Variants of a minibinder against a bacterial SnoaL-like protein

The starting design is a 70-residue minibinder that sets two helices and a short strand against a bacterial SnoaL-like domain-containing protein.

Target sequence: MATNDFHAASRCLTEDFRLQWPQSDEMIEGRENFAAVNTAYPANGLWTFDLRRIVGEGDQIVTEVGVSDGVERATALTFHTVRGDLIALQREFWPDPFEAPIWRAKWVRRPGP

Starting design: QNFNLNIFFQILLAIGKAVENGEAEDVPIKFRPRKEEVEGLSDEEAYRRSAFGRFLRIVKRMYEAVLGLN

Here is the predicted structure of the unmutated complex.
Amino acid sequence: MATNDFHAASRCLTEDFRLQWPQSDEMIEGRENFAAVNTAYPANGLWTFDLRRIVGEGDQIVTEVGVSDGVERATALTFHTVRGDLIALQREFWPDPFEAPIWRAKWVRRPGP
Amino acid sequence: QNFNLNIFFQILLAIGKAVENGEAEDVPIKFRPRKEEVEGLSDEEAYRRSAFGRFLRIVKRMYEAVLGLN
């Protein structure tokens, strides 16, 4: 993905756009920093994406997207705020898988991947 | 975690691609618009003006912009 692609995409964001990652206490502020981060480390791997769910209320939209490179799998949960015809804010979480605790094993099923 | 640093933009484009290709029709979608945004409008107009409808158009536009350069 070329640098112009990031710049073109940033036109769909508000001037005061922010992307928050609360888990790492990070925030990208502004279109310029959005483009710079993506330019410095473009995501060019062989990733597949599975849009699982979209829910919304008012000016908030939440997306659940599965991601995989065939070996690793993760889930991105993102809260988007729309202002006018632009995205103003994204608040994004990456829940980590964890080992199922034994104490409740008799009451749950293990559905698998 | 490599995922949250490397692919956040690609996730947004993947949503736009799914919308462009009609793949979002099979996705569970639930939306509750603000009453003042939809009062007095037809269902189609209310959807189009809602934040939800606007979001889908935004991500589609973003994806199209990237495609136009490739």

The binder's first helix supplies a broad hydrophobic face: F8 lies among target L19, W21 and F34, while I7, I11 and I15 cover a surface that includes target W47, F49, V65 and W94. Binder P28, K30 and R32 pair through their backbones with the target's I54 to G58 stretch, and the third helix rests F55 against target I61, H80 and I87. All structures here are models, so every effect on binding is a prediction, not a measurement. Each mutant is built on and compared with the reference, the best design up to that point.

The first mutant is L5M, in the first helix, where leucine only grazes target W21 and E26. Predicted affinity increases, and this becomes the reference. Methionine settles against the W21 ring, perhaps helped by its flexibility, though that advantage may depend on the surrounding sequence.

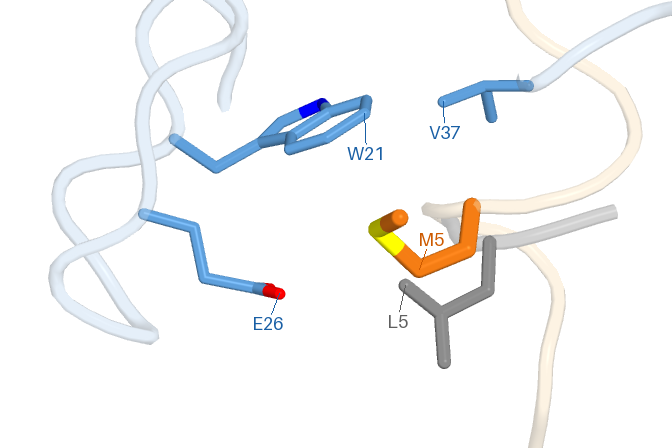
L5M beside target W21, E26 and V37, with the old side chain gray, the new one orange and target residues blue. Throughout, dashed lines are the polar contacts of just the one model drawn; the description keeps to bonds found in a majority of the models.

In N6W/V59R/V66K, the asparagine being replaced lies against target Y41, and the two third-helix valines lightly brush target I87, D5 and A9. The calculation strongly disfavors the combination. Tryptophan stays on target Y41, arginine finds little to touch, and lysine meets target F6. Placing two charges near nonpolar side chains may be costly, but no edit is tested alone.

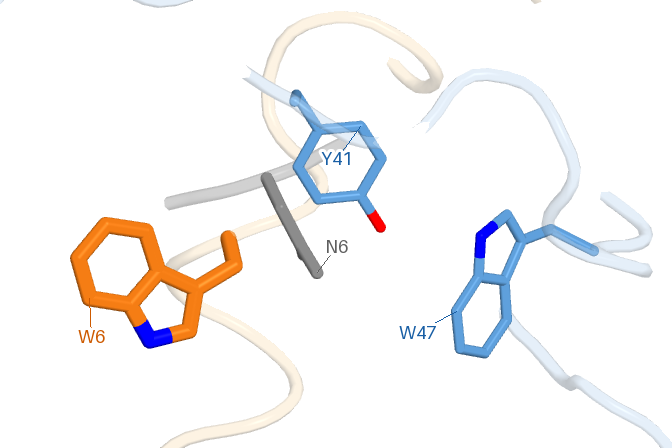
N6W with target Y41 and W47.

I29L alters a strand residue that leans on target I54. Predicted affinity is essentially unchanged, so the reference stays. Leucine keeps that contact, suggesting that either branching pattern fits here.

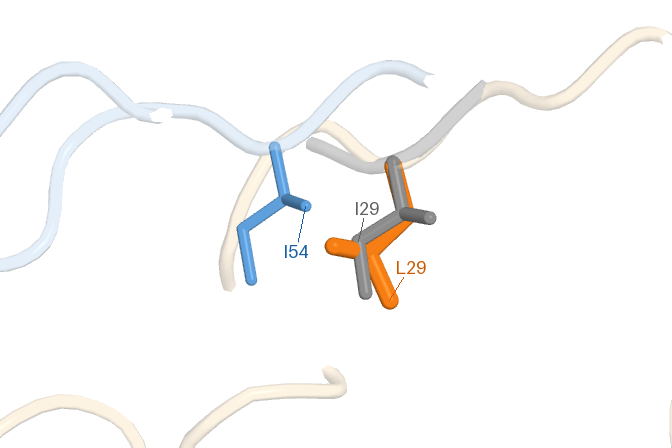
I29L next to target I54.

F3R replaces a ring in the binder's N-terminal loop that touches target W47, V67, E72 and A74. This mutant ranks lower. Arginine finds no lasting partner, even with the acidic E72 in that patch, and the lost nonpolar packing is the likely cost.

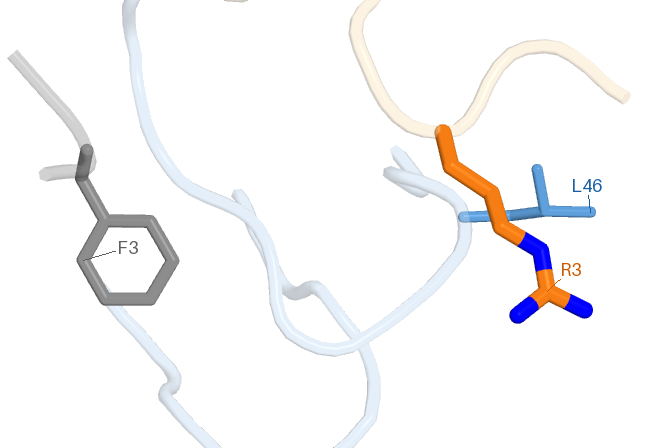
F3R near target L46, with the old binder laid onto the new pose.

N4F/F31Y/A65I spans the interface. Binder N4 touches target W94, F31 on the strand lies against target G56, E57 and I61, and A65 in the third helix meets target A8. The set is predicted to be advantageous, and all three edits enter the reference. The new F4 spreads across target W47, V67, E72, A74 and W94, Y31 hydrogen-bonds to the backbone of target G58, and I65 extends to target A9. Both the added burial and the new bond could help, and their shares cannot be separated here.

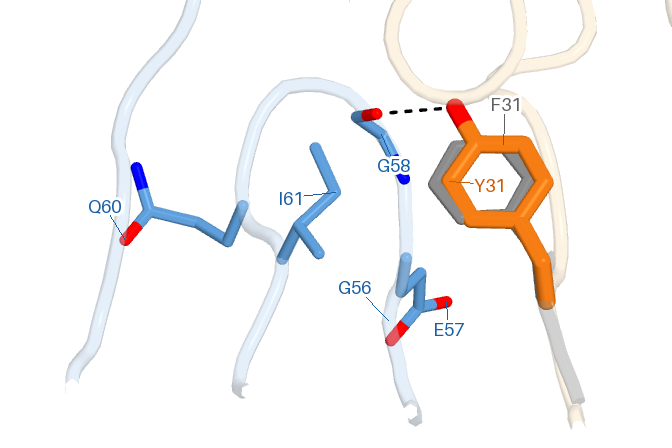
F31Y with target G56, E57, G58 and I61.

I11F enlarges a first-helix residue seated on target F49, V65 and W94. Predicted affinity decreases. The ring keeps the first two partners and reaches target A76, T78 and E92, but leaves W94. Touching more residues need not mean fitting better: the ring may crowd the site or shield the E92 carboxylate from water.

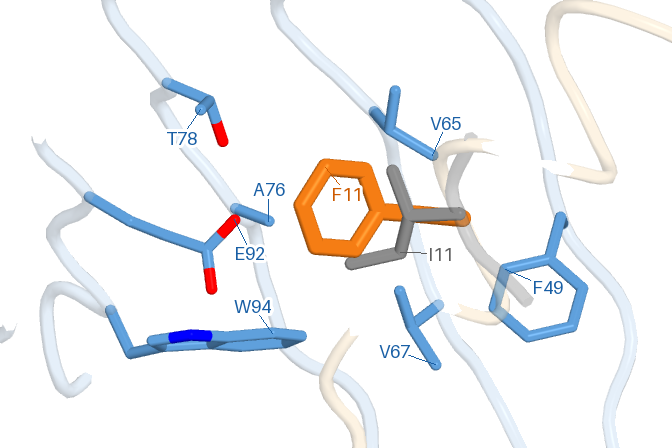
I11F among target F49, V65, A76, T78, E92 and W94.

F4V/V27E/V66I changes the ring on the target's W47 and W94 patch, a loop valine against target L51 and R53, and a valine loosely near the target's N-terminus. The mutant ranks far lower. I66 gains backbone hydrogen bonds to target T3 and N4, but V4 touches only target W21 and W94, and E27 hardly engages. The backbone bond from binder P28 to target I54 also disappears. Reduced packing and a frayed strand pairing probably outweigh the gains.

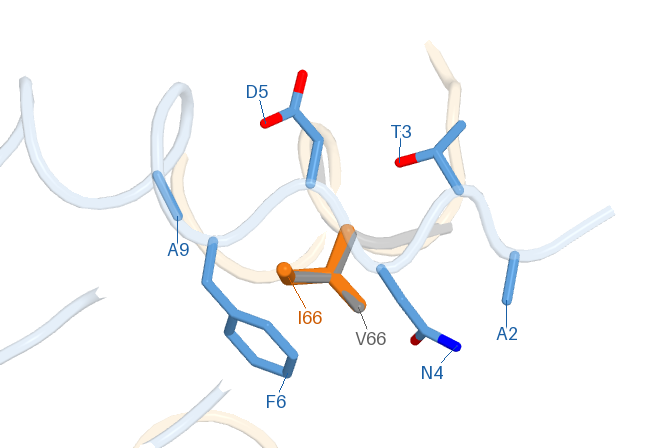
V66I with target T3, N4, F6 and A9.

F3V/F4L/F9T removes three rings: F3 on target W47 and E72, F4 on the wider patch around them, and F9 on target F6, A9, F34 and N38. Together the edits are predicted to be tolerated, with no gain to carry forward. V3 retains target W47, L4 holds target W47, A74 and W94, and T9 hydrogen-bonds to target N38. The remaining packing and the new bond may offset the lost aromatic surface.

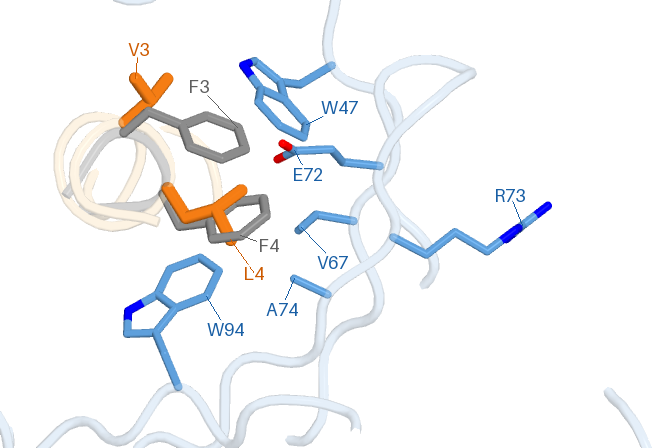
F4L and F3V with target W47, V67, E72, A74 and W94.

Y31I exchanges the tyrosine that lies along target G56 to G58 and bonds to the G58 backbone. It is disfavored by the calculation. Isoleucine reaches only G56, and neighboring binder R32 loses its salt bridge to target E57. The site seems to suit a longer, flatter side chain with a hydrogen-bonding tip.

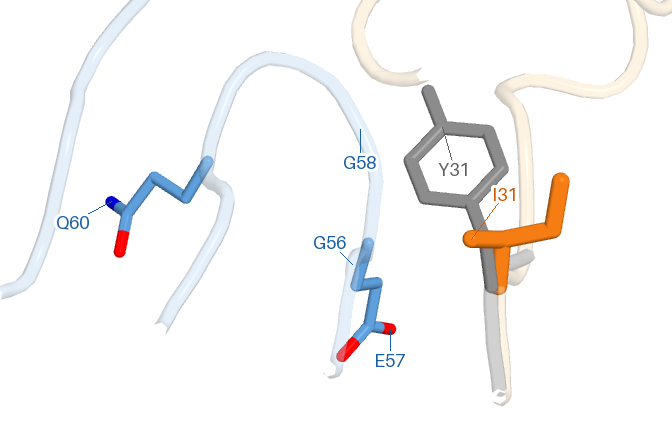
Y31I beside target G56, E57, G58 and Q60.

In I15K/K30I/F55N, the original I15 sits on target L51, T63 and V65, K30 pairs with the backbone of target I54 and G56, and F55 nestles among target I61, T63, H80, V82 and I87. The combination is predicted to be severely damaging. The binder cannot be placed reliably, so there are no new contacts to interpret. Putting a charge and a small amide into two largely hydrophobic sites is a plausible cause.

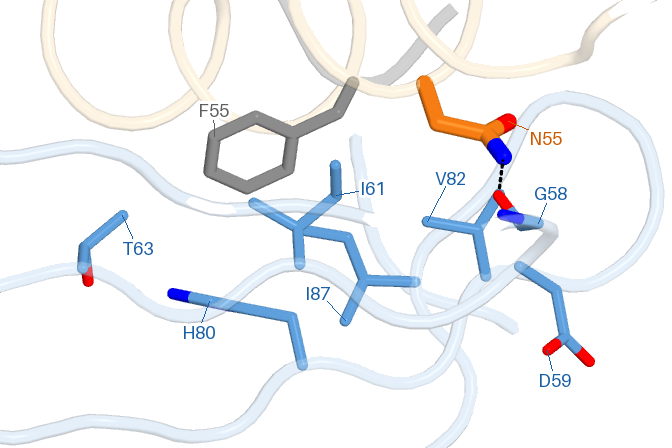
F55N with target I61, T63, H80, V82 and I87.

M5R puts a charge where methionine rests on target W21. Predicted affinity holds level, and methionine stays in the reference. Arginine shifts to target W94 and forms a salt bridge with target D96, apparently an even trade.

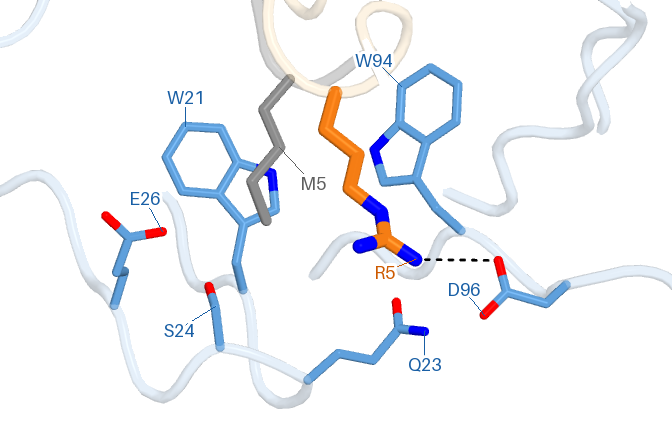
M5R with target W21, W94 and D96.

F9E/L12K/I65W replaces F9, against target F6, A9, F34 and N38; L12, which skims target H80, I87 and Q90; and I65, on target A8 and A9. Predicted affinity decreases sharply. Glutamate keeps only target F6 and N38, lysine hydrogen-bonds to target Q90, and tryptophan lies on target A8 and R11. Since an earlier combination tolerates threonine at position 9, partly burying new charges is a likelier explanation than ring loss alone, though the bulky tryptophan may contribute.

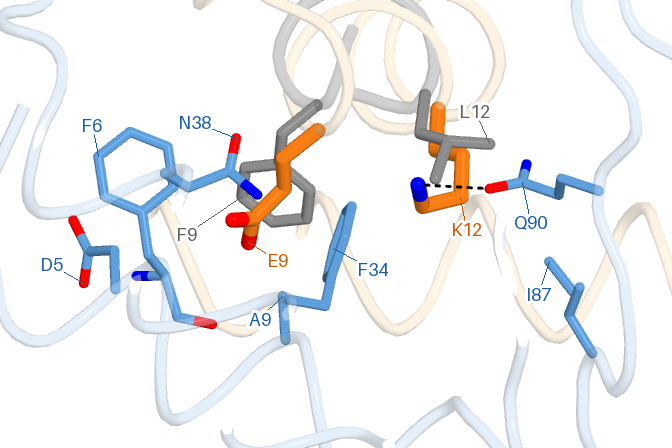
F9E and L12K with target F6, A9, F34, N38 and Q90.

M5L returns the methionine on target W21 to the starting leucine. The mutant ranks about the same, leaving the reference in place. Leucine again makes only glancing contact with W21, so the earlier preference for methionine does not appear to carry over to this background.

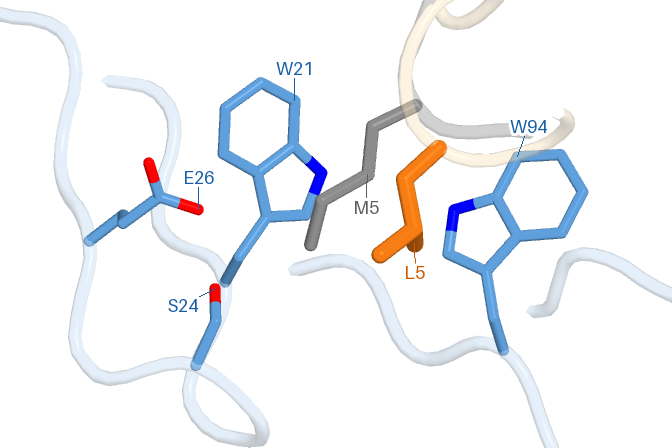
M5L near target W21, S24, E26 and W94.

I7A trims a first-helix side chain that contacts target A43, W47, F49, V67 and W94. The calculation favors it, and it becomes the reference. Alanine keeps only target W47 and F49, but binder F4 now also reaches target S68, D69 and R73, while binder F3 eases off W47. The smaller residue may give F4, one helical turn away, room to seat more fully.

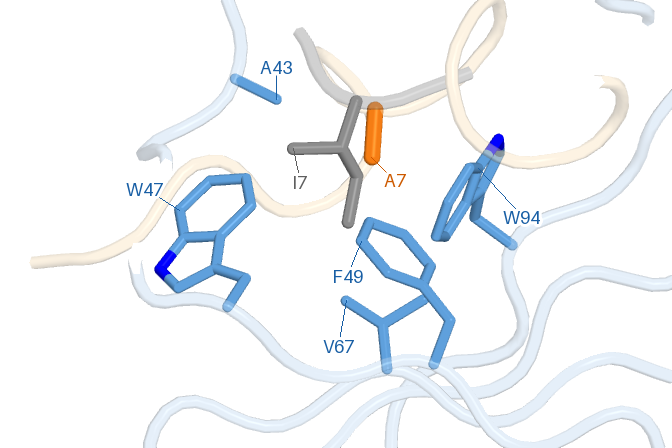
I7A among target A43, W47, F49, V67 and W94.

F3L changes a ring that now only brushes target Y41 and W47. The edit is predicted to be damaging. Leucine is similarly marginal against W47, and the contacts do not explain the loss.

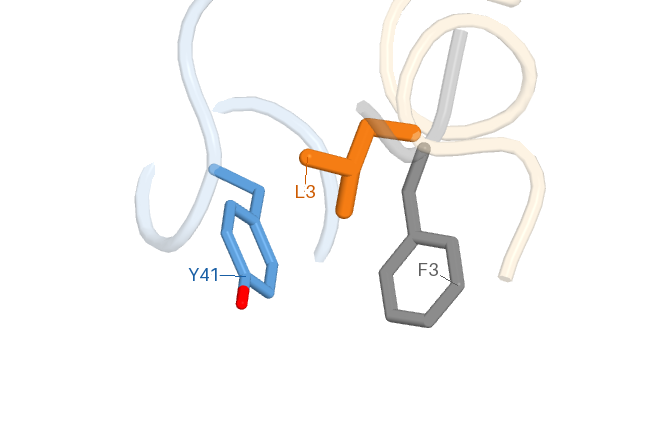
F3L near target Y41.

In N2H/P28E/D43E, the original N2 touches target W47 and hydrogen-bonds to target D69 and E72, P28 makes a backbone bond to target I54, and D43 in the second helix has no stable target partner. This mutant ranks much lower. E28 keeps the backbone bond and adds a salt bridge to target R53, but histidine loses the asparagine's contacts, and binder K30 comes close to the like-charged R53. The missing hydrogen bonds, that repulsion and the loss of proline's rigidity could each play a part.

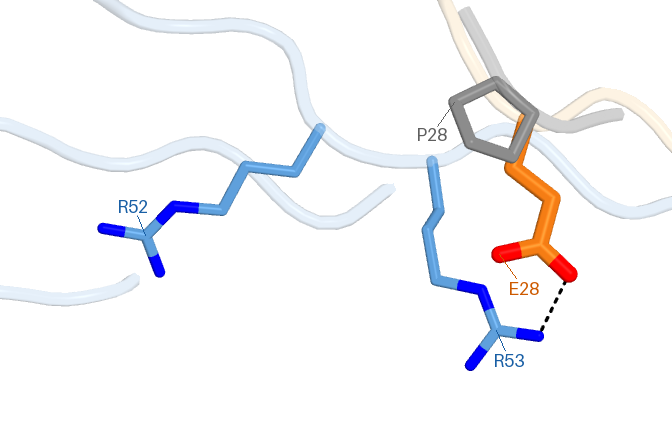
P28E beside target R52 and R53.

The best design overall carries N4F/L5M/I7A/F31Y/A65I. It ranks far higher than the start, and its interface is modeled with confidence.

Final design: QNFFMNAFFQILLAIGKAVENGEAEDVPIKYRPRKEEVEGLSDEEAYRRSAFGRFLRIVKRMYEIVLGLN

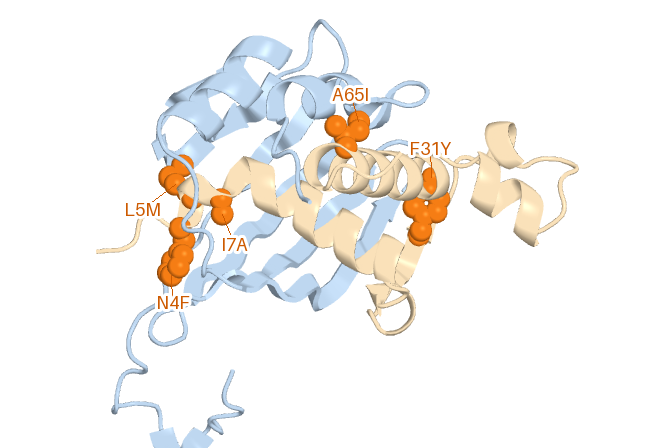
The final complex, with the target pale blue, the binder pale orange and side chains that differ from the start as orange spheres.

The predictions favor a hydrophobic first helix with carefully matched sizes: a large nonpolar residue at binder position 4 for the target's W47 and W94 patch, a small one at 7, and isoleucine over phenylalanine at 11. Position 5 is permissive. Phenylalanine at 3 ranks above arginine or leucine, although valine is tolerated in one combination. The best model also keeps N2 hydrogen-bonded to target D69 and E72, and F8, which is never varied, among the target's aromatic residues.

Along the binder's strand, they favor intact backbone pairing with target I54 to G58, an aliphatic residue at 29, and tyrosine at 31 beside the salt bridge from R32. In the third helix, the best model keeps F55, I58, M62 and I65 as a nonpolar face. Charges at binder positions 9, 12, 15, 27, 59 and 66, and a polar residue at 55, appear only in strongly disfavored combinations, so they are best avoided even though none is individually shown to be at fault. An extra salt bridge or hydrogen bond is no assurance of higher predicted affinity when existing contacts are lost along the way.